Antibody variants against Campylobacterales Cas2

The antibody Fv covered a largely hydrophobic patch of beta strands, bordered by loops bearing several glutamates, on the CRISPR-associated protein Cas2 from Campylobacterales.

Target sequence: MENIELVVILDVENLKDKEKFEKHLKKEGFNIVPEEEFVYTGISSTTTFSTKAYILEVFKKGLQKTEFDSCNMVFLLNETPYPPYIYDKTTNDFEEVK

Starting Fv: VH: EVQLVQSGAEVKKPGSSVKVSCKASGGSFLRSIMSWVRQAPGQGLEWMGAIIPIVGRTNYAQKFQGRVTITADESTSTAYMELSSLRSEDTAVYYCARLSLFSYAVQYWGQGTLVTVSS VL: NFMLTQPHSVSESPGKTVTISCTRSSGSDDSEYVQWYQQRPGSAPTTVIYEKNKRFSGVPDRFSGSIDSSSNSASLTISGLKTEDEADYYCQSYIDALIELVFGGGTKLTVL

In silico complex, binder last:
């Protein structure tokens, strides 16, 4: 089973505790790209469907550990981009922009 | 404010190649999709291809597959489009266009580069 | 693959309303993103509408976009027409993973 290389990019406003957020991401297996703000990498050994669900859950839980004004998220799986997600504070979940 | 500045007009002979540059200032070059669109005289807009700088992925329109090469130099925030085996039908204004990975709409257009192919 | 079809030209008087259609040739599998661009003679295109109905920064309220999924079409509506609105208008959508752009053939708007 081939690995999926992933890149996750956030457009986030006023994240109050970036250190806490990124500590959560590291614990979940994501690497921080040091020269870029809010760019994270990782490797998945499961399906595209499961990988998408995992990214959404990890980043949601990470954001919920701190305060922030807004967050949009995009990810690329094996260099393939997917539709962006917007965090909806009324549902406390990411919603696909489509 | 984001600006896209393209290289100057060129006159080329059939069978040669042209390389057009597009320098972006402002915004995040890596978080973009850099697209190339051409417009022949009196004609509509025609997509040629794009690059996603953060991963280096390129996509080309089938019509141009094998003749077009799109590259990016992140250190200078510059995208390049090279079109080989030029024909008279390639006479057009060539635009670079910048899209955000978050909106997938062209937010900024370059000023255009006229490439004239004549014998 | 699909094509986007626009009328070749439309015309209307100042102060009136015009609607420019953009029809997709086959059923959508991916994207309902539709963008609209304005191109004045001798100039690069500029973005007017993105993501179906959102106005780009600085675009007047009299420009609006809409989608009719039942007819696979989008529309650009310009109310209160001004002579400065005279331009070519292109719709655009996507093929495969929102990377490959597809443009309509363009519509020349004449304001009489």
């Amino acid at each position: 089973m081939e690995n999926i290389e992933l890149v996750v990019i956030l457009d986030v406003e006023n994240l109050k505790d970036k250190e806490k957020f990124e500590k959560h991401l590291k614990k979940e297996g994501f690497n921080i790209v040091p020269e870029e703000e809010f760019v994270y990498t990782g490797i998945s050994s499961t399906t595209t469907f499961s990988t998408k669900a995992y990214i959404l859950e990890v980043f949601k839980k990470g954001l919920q550990k701190t305060e922030f004004d807004s967050c949009n998220m995009v990810f690329l799986l094996n260099e393939t981009p997917y539709p962006p997600y917007i965090y909806d504070k009324t549902t406390n979940d990411f919603e696909e922009v489509k | 404010e984001v600006q896209l500045v393209q290289s100057g007009a060129e006159v080329k002979k059939p069978g040669s190649s042209v390389k057009v540059s597009c320098k972006a200032s402002g915004g995040s070059f890596l978080r973009s999709i850099m697209s190339w669109v051409r417009q022949a005289p009196g004609q509509g807009l025609e997509w040629m291809g794009a690059i996603i700088p953060i991963v280096g992925r390129t996509n080309y329109a089938q019509k141009f597959q094998g003749r077009v090469t799109i590259t990016a130099d992140e250190s200078t925030s510059t995208a390049y489009m090279e079109l080989s085996s030029l024909r008279s039908e390639d006479t057009a204004v060539y635009y670079c266009a910048r899209l955000s990975l978050f909106s997938y709409a062209v937010q900024y257009w370059g000023q255009g580069t006229l490439v004239t192919v004549s014998s | 693959n699909f094509m986007l079809t626009q009328p070749h030209s439309v015309s209307e008087s100042p102060g009136k309303t015009v609607t420019i259609s953009c029809t997709r040739s086959s059923g959508s599998d991916d994207s309902e993103y539709v963008q609209w661009y304005q191109q004045r003679p001798g100039s690069a295109p500029t973005t007017v509408i993105y993501e179906k109905n959102k106005r780009f920064s600085g675009v007047p309220d009299r420009f609006s976009g809409s989608i009719d999924s039942s007819s696979n079409s989008a529309s650009l509506t310009i109310s209160g027409l001004k002579t400065e609105d005279e331009a070519d208008y292109y719709c655009q959508s996507y093929i495969d993973a929102l990377i490959e752009l597809v443009f309509g053939g363009g519509t020349k708007l004449t304001v009489l």

All structures and binding changes here came from computational modelling of the interface, and none was measured. Residues are numbered sequentially along each chain, without an antibody numbering scheme.

1. The first variant changed F to I at heavy-chain position 102, in CDR-H3, where the ring lay against target I9, L10, D11, N72, M73 and V74. This was predicted to diminish binding sharply. No reliable pose emerged, but a smaller, branched side chain probably could not cover the same patch.

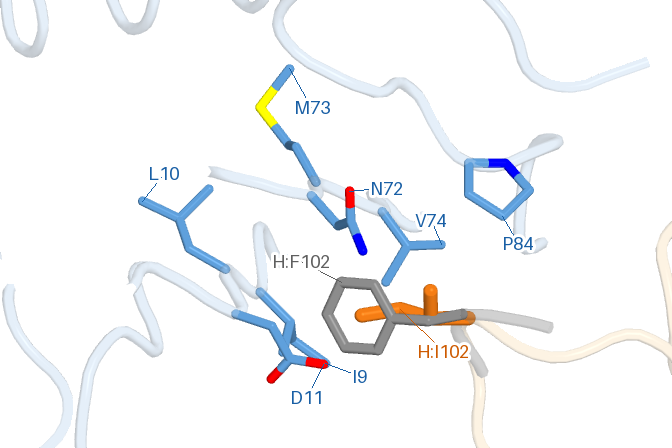
Heavy-chain F to I at position 102 is shown near target I9, D11 and V74, with the old side chain gray, the new one orange and target residues blue. Here and below, any dashes link polar atoms that lie close in one sampled model; the description keeps to bonds found in a majority of the models.

2. Heavy-chain R57, in CDR-H2, rested on target E79 and hydrogen-bonded to its backbone and to T80. Changing R to I at position 57 was computed to be unfavorable. Isoleucine still touched E79 but made neither bond, and other contacts rearranged. Losing positive charge beside a glutamate was a plausible cause.

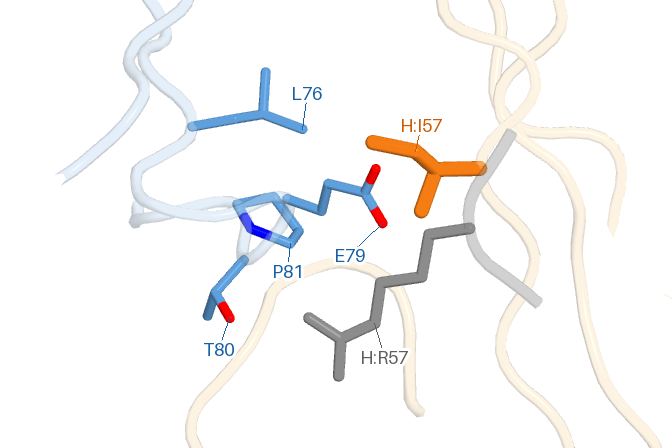
Heavy-chain R to I at position 57, with target E79, T80 and P81.

3. Three heavy-chain edits came together: L to R at position 30, S to N at 32 and R to K at 57. L30 had touched target E36, S32 had no stable partner, and R57 had held target E79 and T80. The predicted effect was negative. R30 gained a salt bridge to E36, N32 stayed free, and K57 touched E79 without the hydrogen bonds. No single edit could be blamed.

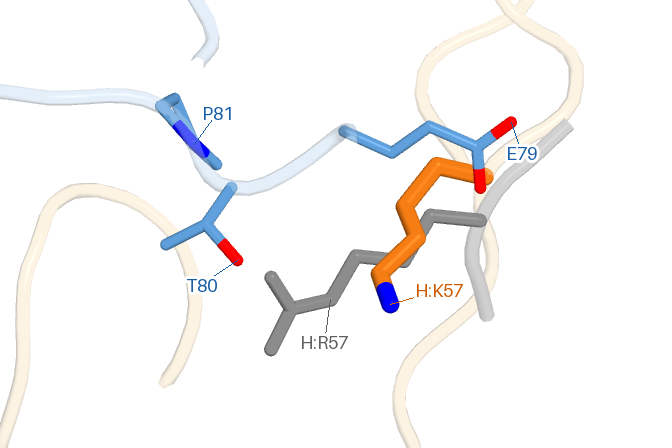
Heavy-chain R to K at position 57, beside target E79, T80 and P81.

4. Heavy-chain Y104 had no lasting target contact. Changing Y to F at position 104 was predicted to be harmless. The phenylalanine met target P84, apparently too small a gain to displace the incumbent.

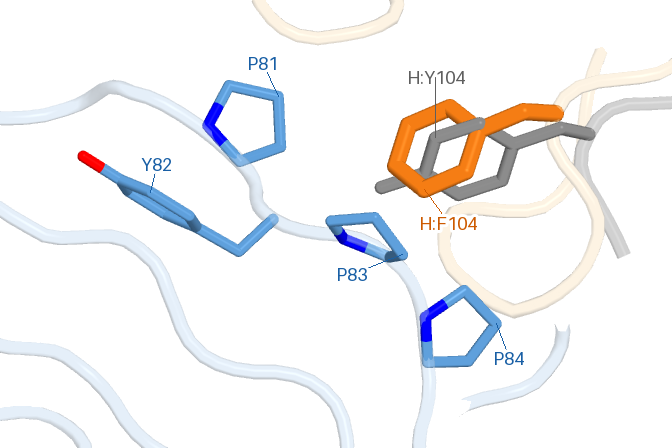
Heavy-chain Y to F at position 104, near target P81 through P84.

5. This variant combined heavy-chain R to Y at position 31 and V to N at 55 with light-chain D to E at 30. R31 had touched target I9 and bonded to the L10 and E37 backbones, V55 had lain against target L76 and E79, and D30 had been free. Together the edits were predicted to be harmful. The pose shifted, with Y31 on target V7, I9 and V39, and N55 bonded to the E79 backbone. Losing the arginine's bonds may have contributed.

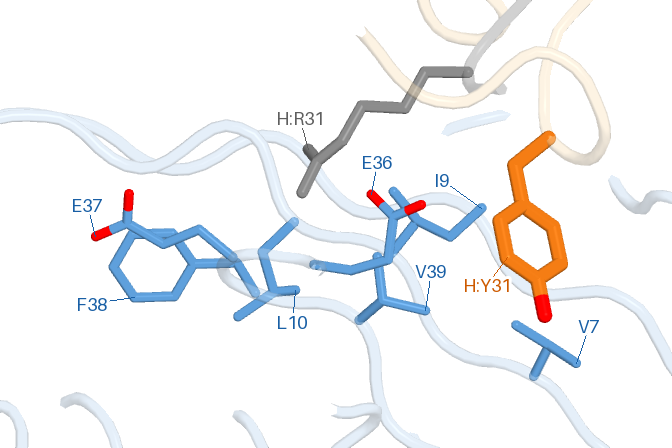
Heavy-chain R to Y at position 31, among target V7, I9, E37 and V39.

6. The edit S to N at light-chain position 31 replaced a serine with no persistent target contact. The predicted effect was neutral, and asparagine found no partner either.

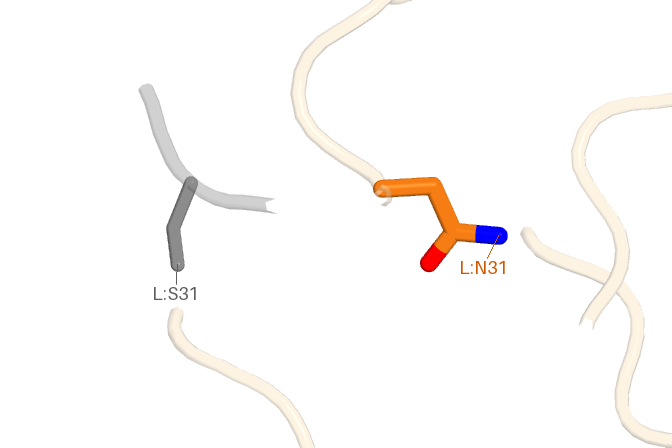
Light-chain S to N at position 31, with the old binder overlaid on the new pose and no target residue nearby.

7. Heavy-chain Q107, in CDR-H3, also lacked a steady partner. Changing Q to D at position 107 was predicted to boost binding, and this variant became the incumbent. Aspartate did not engage the target either, so contacts did not explain the gain.

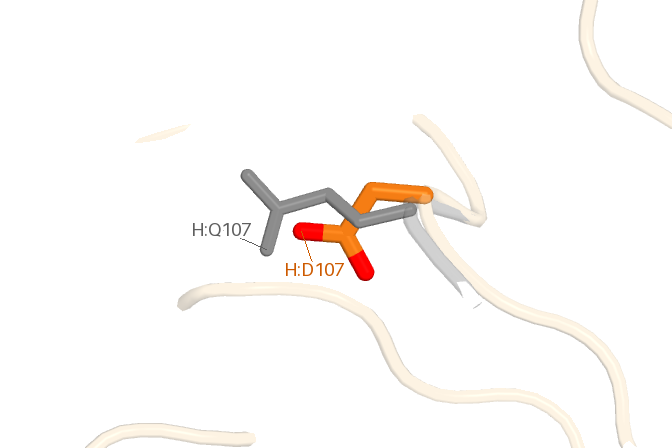
Heavy-chain Q to D at position 107, with no target residue close enough to draw.

8. In CDR-L3, D to P at light-chain position 96 replaced another unengaged residue. The edit was computed to be favorable and was carried forward. Proline settled against target P83 and heavy-chain L101 reached target V74, although hydrogen bonds to target T80 and V97 disappeared. Added nonpolar contact or a stiffer loop may have helped.

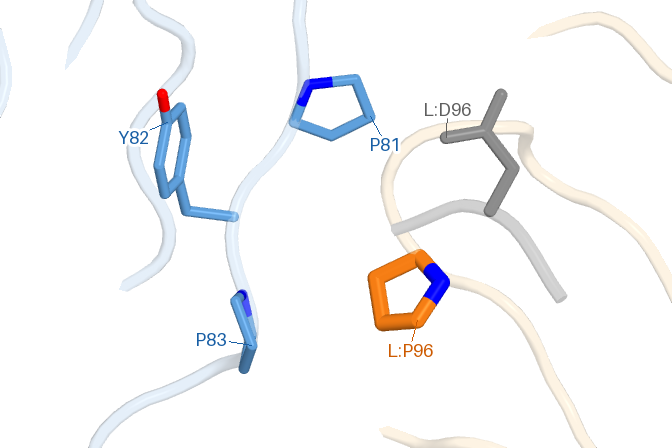
Light-chain D to P at position 96, near target P81, Y82 and P83, with the old binder overlaid on the new pose.

9. Light-chain K52, in CDR-L2, had no stable contact. Reversing its charge, K to D at position 52, left predicted binding about the same and was not kept. Aspartate formed a salt bridge with target K98, whose backbone also bonded to heavy-chain Y104. The cost of shedding water may have offset these gains.

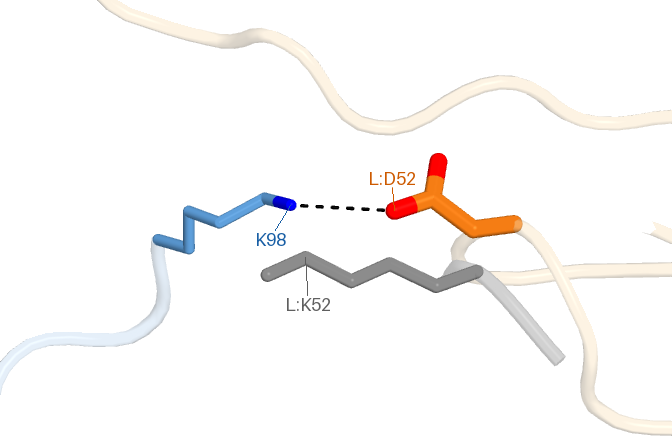
Light-chain K to D at position 52, beside target K98.

10. Heavy-chain L101 sat against target I9 and V74. Changing L to W at position 101 was predicted to be very harmful. Tryptophan kept both contacts and added target L76, but heavy-chain F102 lost target I9 and L10, and heavy-chain I54 lost I9. The bulky ring seemed to crowd out its neighbors.

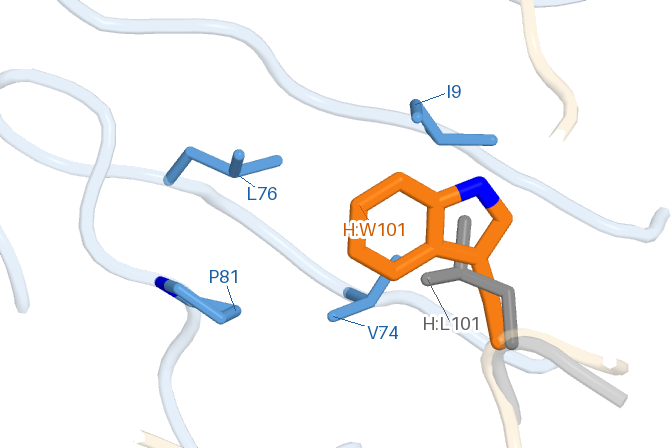
Heavy-chain L to W at position 101, with target I9, V74 and L76.

11. Heavy-chain S to Y at position 32 and S to N at 103 accompanied light-chain K to D at 52. Of the old residues, only S103 even grazed the target, at P84. The combination was predicted to boost binding greatly and became the incumbent. D52 paired with target K98, while Y32 and N103 made no lasting contact. Heavy-chain S28 and L30 gained hydrogen bonds to target E36, and heavy-chain R31 a salt bridge to target D11. Since D52 alone had changed little, the heavy-chain edits may have helped by repositioning CDR-H1, though neither was isolated.

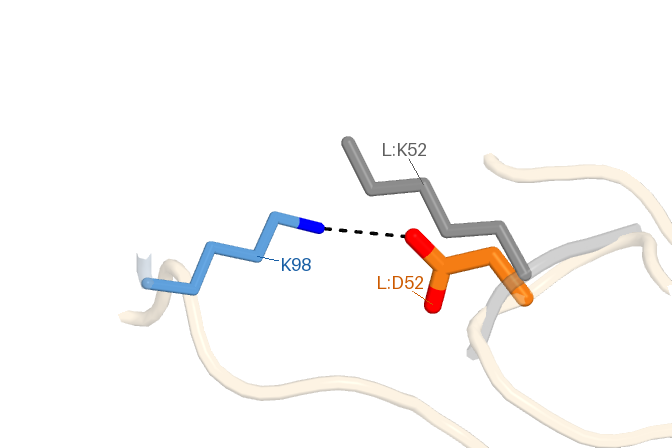
Light-chain K to D at position 52, near target K98, with the old binder overlaid on the new pose.

12. Changing L to V at heavy-chain position 99 shortened a side chain with no regular target partner. It was computed to be neutral. Valine was equally unengaged, and heavy-chain R57 lost its bond to the target E79 backbone at no evident cost.

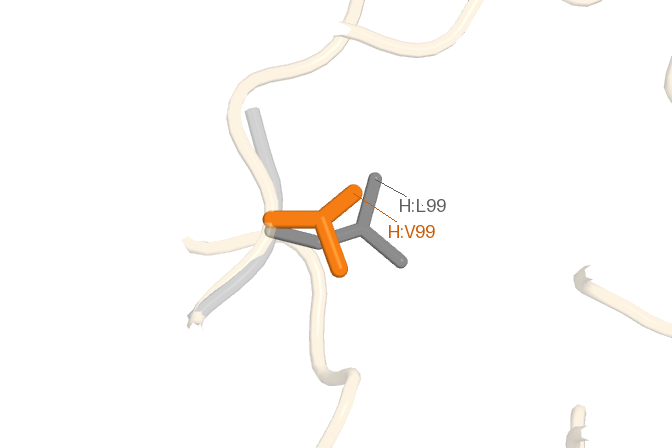
Heavy-chain L to V at position 99, with no target residue in range.

13. Light-chain D52 now formed the salt bridge with target K98. Changing D to F at position 52 was predicted to be harmless, and the incumbent stayed. Phenylalanine made no stable contact, again suggesting that the bridge was worth little.

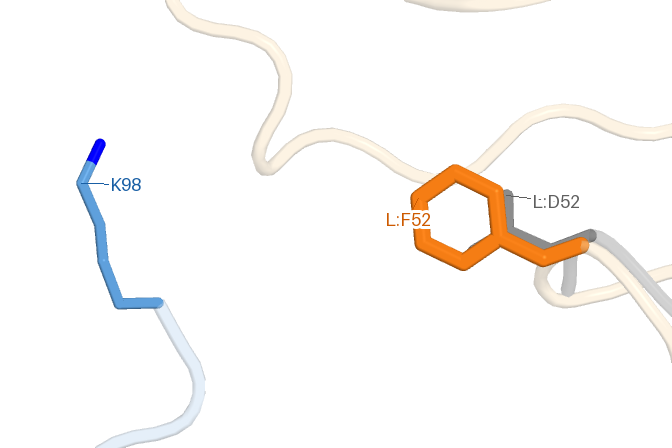
Light-chain D to F at position 52, with target K98.

14. Heavy-chain S28 hydrogen-bonded to target E36. With S to V at position 28, predicted binding hardly moved. Valine leaned on target E36 and E37, while the backbones of heavy-chain F29 and R31 bonded to E36, perhaps compensating for the lost hydroxyl.

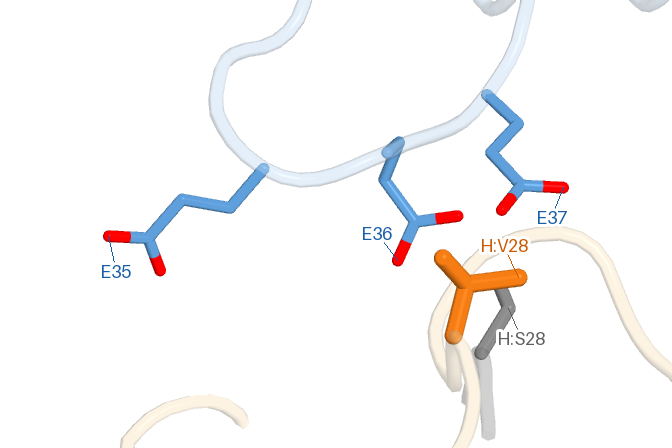
Heavy-chain S to V at position 28, beside target E35, E36 and E37.

15. Heavy-chain S to T at position 28 and F to I at 102 came with light-chain D to I at 52. The old residues had engaged target E36, the strand patch and K98, respectively. The set was computed to be unfavorable. T28 touched E36 without a hydrogen bond, I52 lost K98, and I102 reached only target D11, N72 and V74. Poorer strand coverage was the likeliest cause, given the first variant.

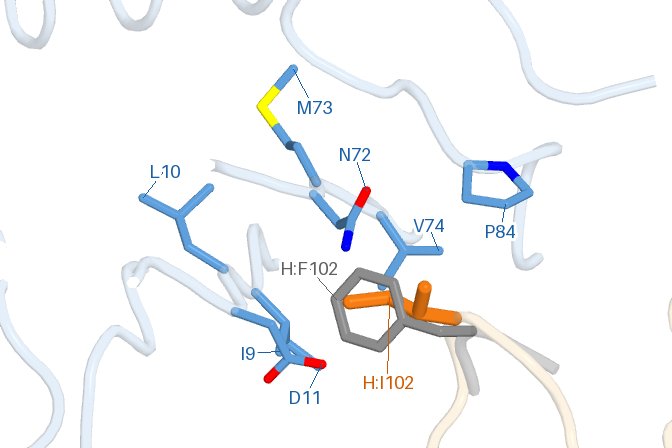
Heavy-chain F to I at position 102, with target I9, D11, N72 and V74.

16. Heavy-chain S to H at position 28 and R to M at 31 joined light-chain S to D at 31. S28 had bonded to target E36; R31 had engaged target I9, V39, D11 and the L10 and E37 backbones; light-chain S31 had held target K98. The predicted effect was strongly negative. H28 kept its bond, but light-chain D31 only brushed K98, and heavy-chain M31 touched I9, E36 and V39 without arginine's polar bonds. Their loss probably mattered, although the edits were not separated.

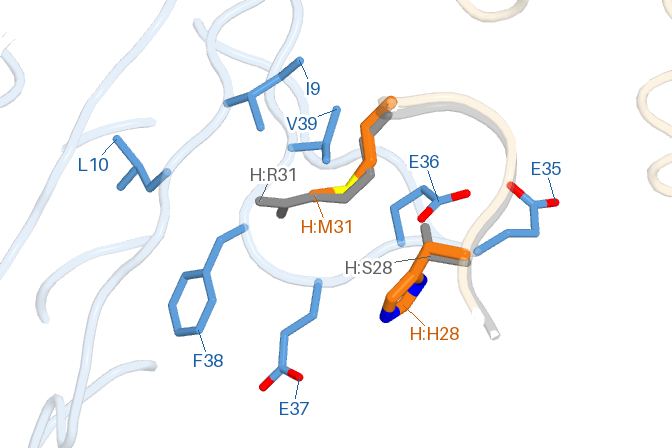
Heavy-chain R to M at position 31 and S to H at 28, near target I9, E36, E37 and V39.

17. Heavy-chain F102 still spanned target I9 to D11 and N72 to V74. Changing F to W at position 102 was predicted to diminish binding. Tryptophan kept N72 and V74 but traded the rest for target P84, Y85 and V97, suggesting that the larger ring did not fit the same seat.

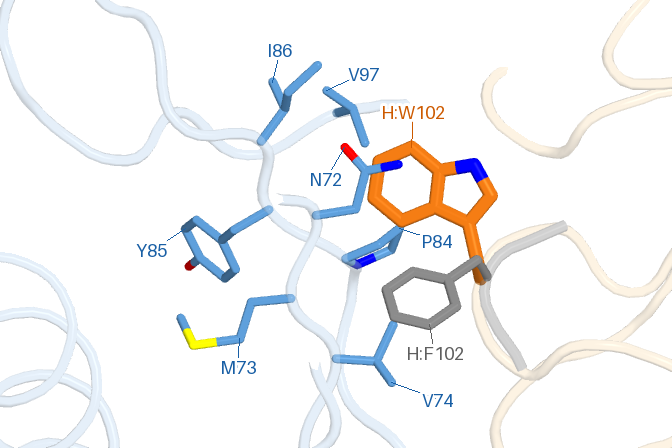
Heavy-chain F to W at position 102, among target N72, V74, P84, Y85 and V97.

18. Heavy-chain R57 lay along target E79 and bonded to its backbone. On its own, R to K at position 57 was predicted to be harmless, without improving on the incumbent. Lysine lost the bond but touched target E79 and P81. Set beside the isoleucine result, this suggested that charge mattered more than the hydrogen bond.

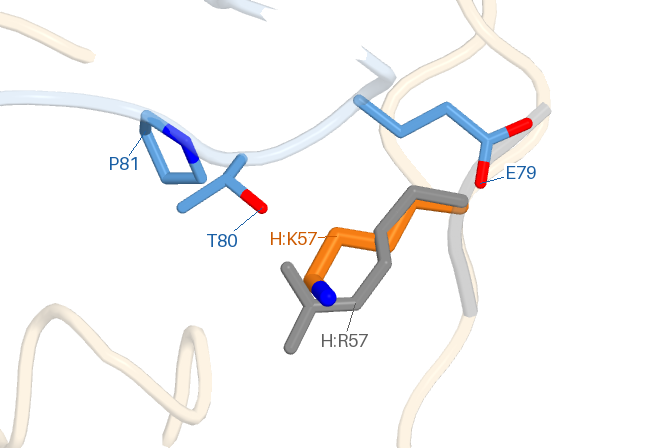
Heavy-chain R to K at position 57, with target E79, T80 and P81.

The best design overall was variant 11, predicted to bind far better than the start. It carried heavy-chain S to Y at position 32, S to N at 103 and Q to D at 107, plus light-chain K to D at 52 and D to P at 96.

Final Fv: VH: EVQLVQSGAEVKKPGSSVKVSCKASGGSFLRYIMSWVRQAPGQGLEWMGAIIPIVGRTNYAQKFQGRVTITADESTSTAYMELSSLRSEDTAVYYCARLSLFNYAVDYWGQGTLVTVSS VL: NFMLTQPHSVSESPGKTVTISCTRSSGSDDSEYVQWYQQRPGSAPTTVIYEDNKRFSGVPDRFSGSIDSSSNSASLTISGLKTEDEADYYCQSYIPALIELVFGGGTKLTVL

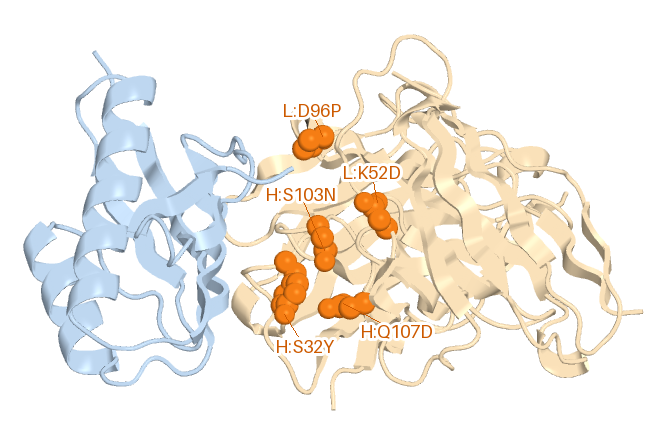
The whole final complex, with the target pale blue, the binder pale orange and side chains that differ from the start as orange spheres.

The predictions favored an interface carried by the heavy chain. Position 102 did best with phenylalanine across the target strands around I9 and V74, next to leucine at 101. Arginine appeared to suit heavy-chain position 31, combining nonpolar contact with backbone hydrogen bonds and a salt bridge to target D11, though it was only replaced alongside other edits. Heavy-chain position 57 accepted either arginine or lysine beside target E79, while heavy-chain I52, I54 and V55 covered nearby hydrophobic surface.

Around that core, the predictions favored light-chain P96, heavy-chain D107 and the combination containing heavy-chain Y32 and N103, although those heavy-chain residues made no steady target contact. Heavy-chain position 28 and light-chain position 52 tolerated quite different side chains. The changes they disfavored were extra bulk at heavy-chain 101 or 102, a smaller branched residue at 102, and loss of positive charge at heavy-chain 57 and probably 31.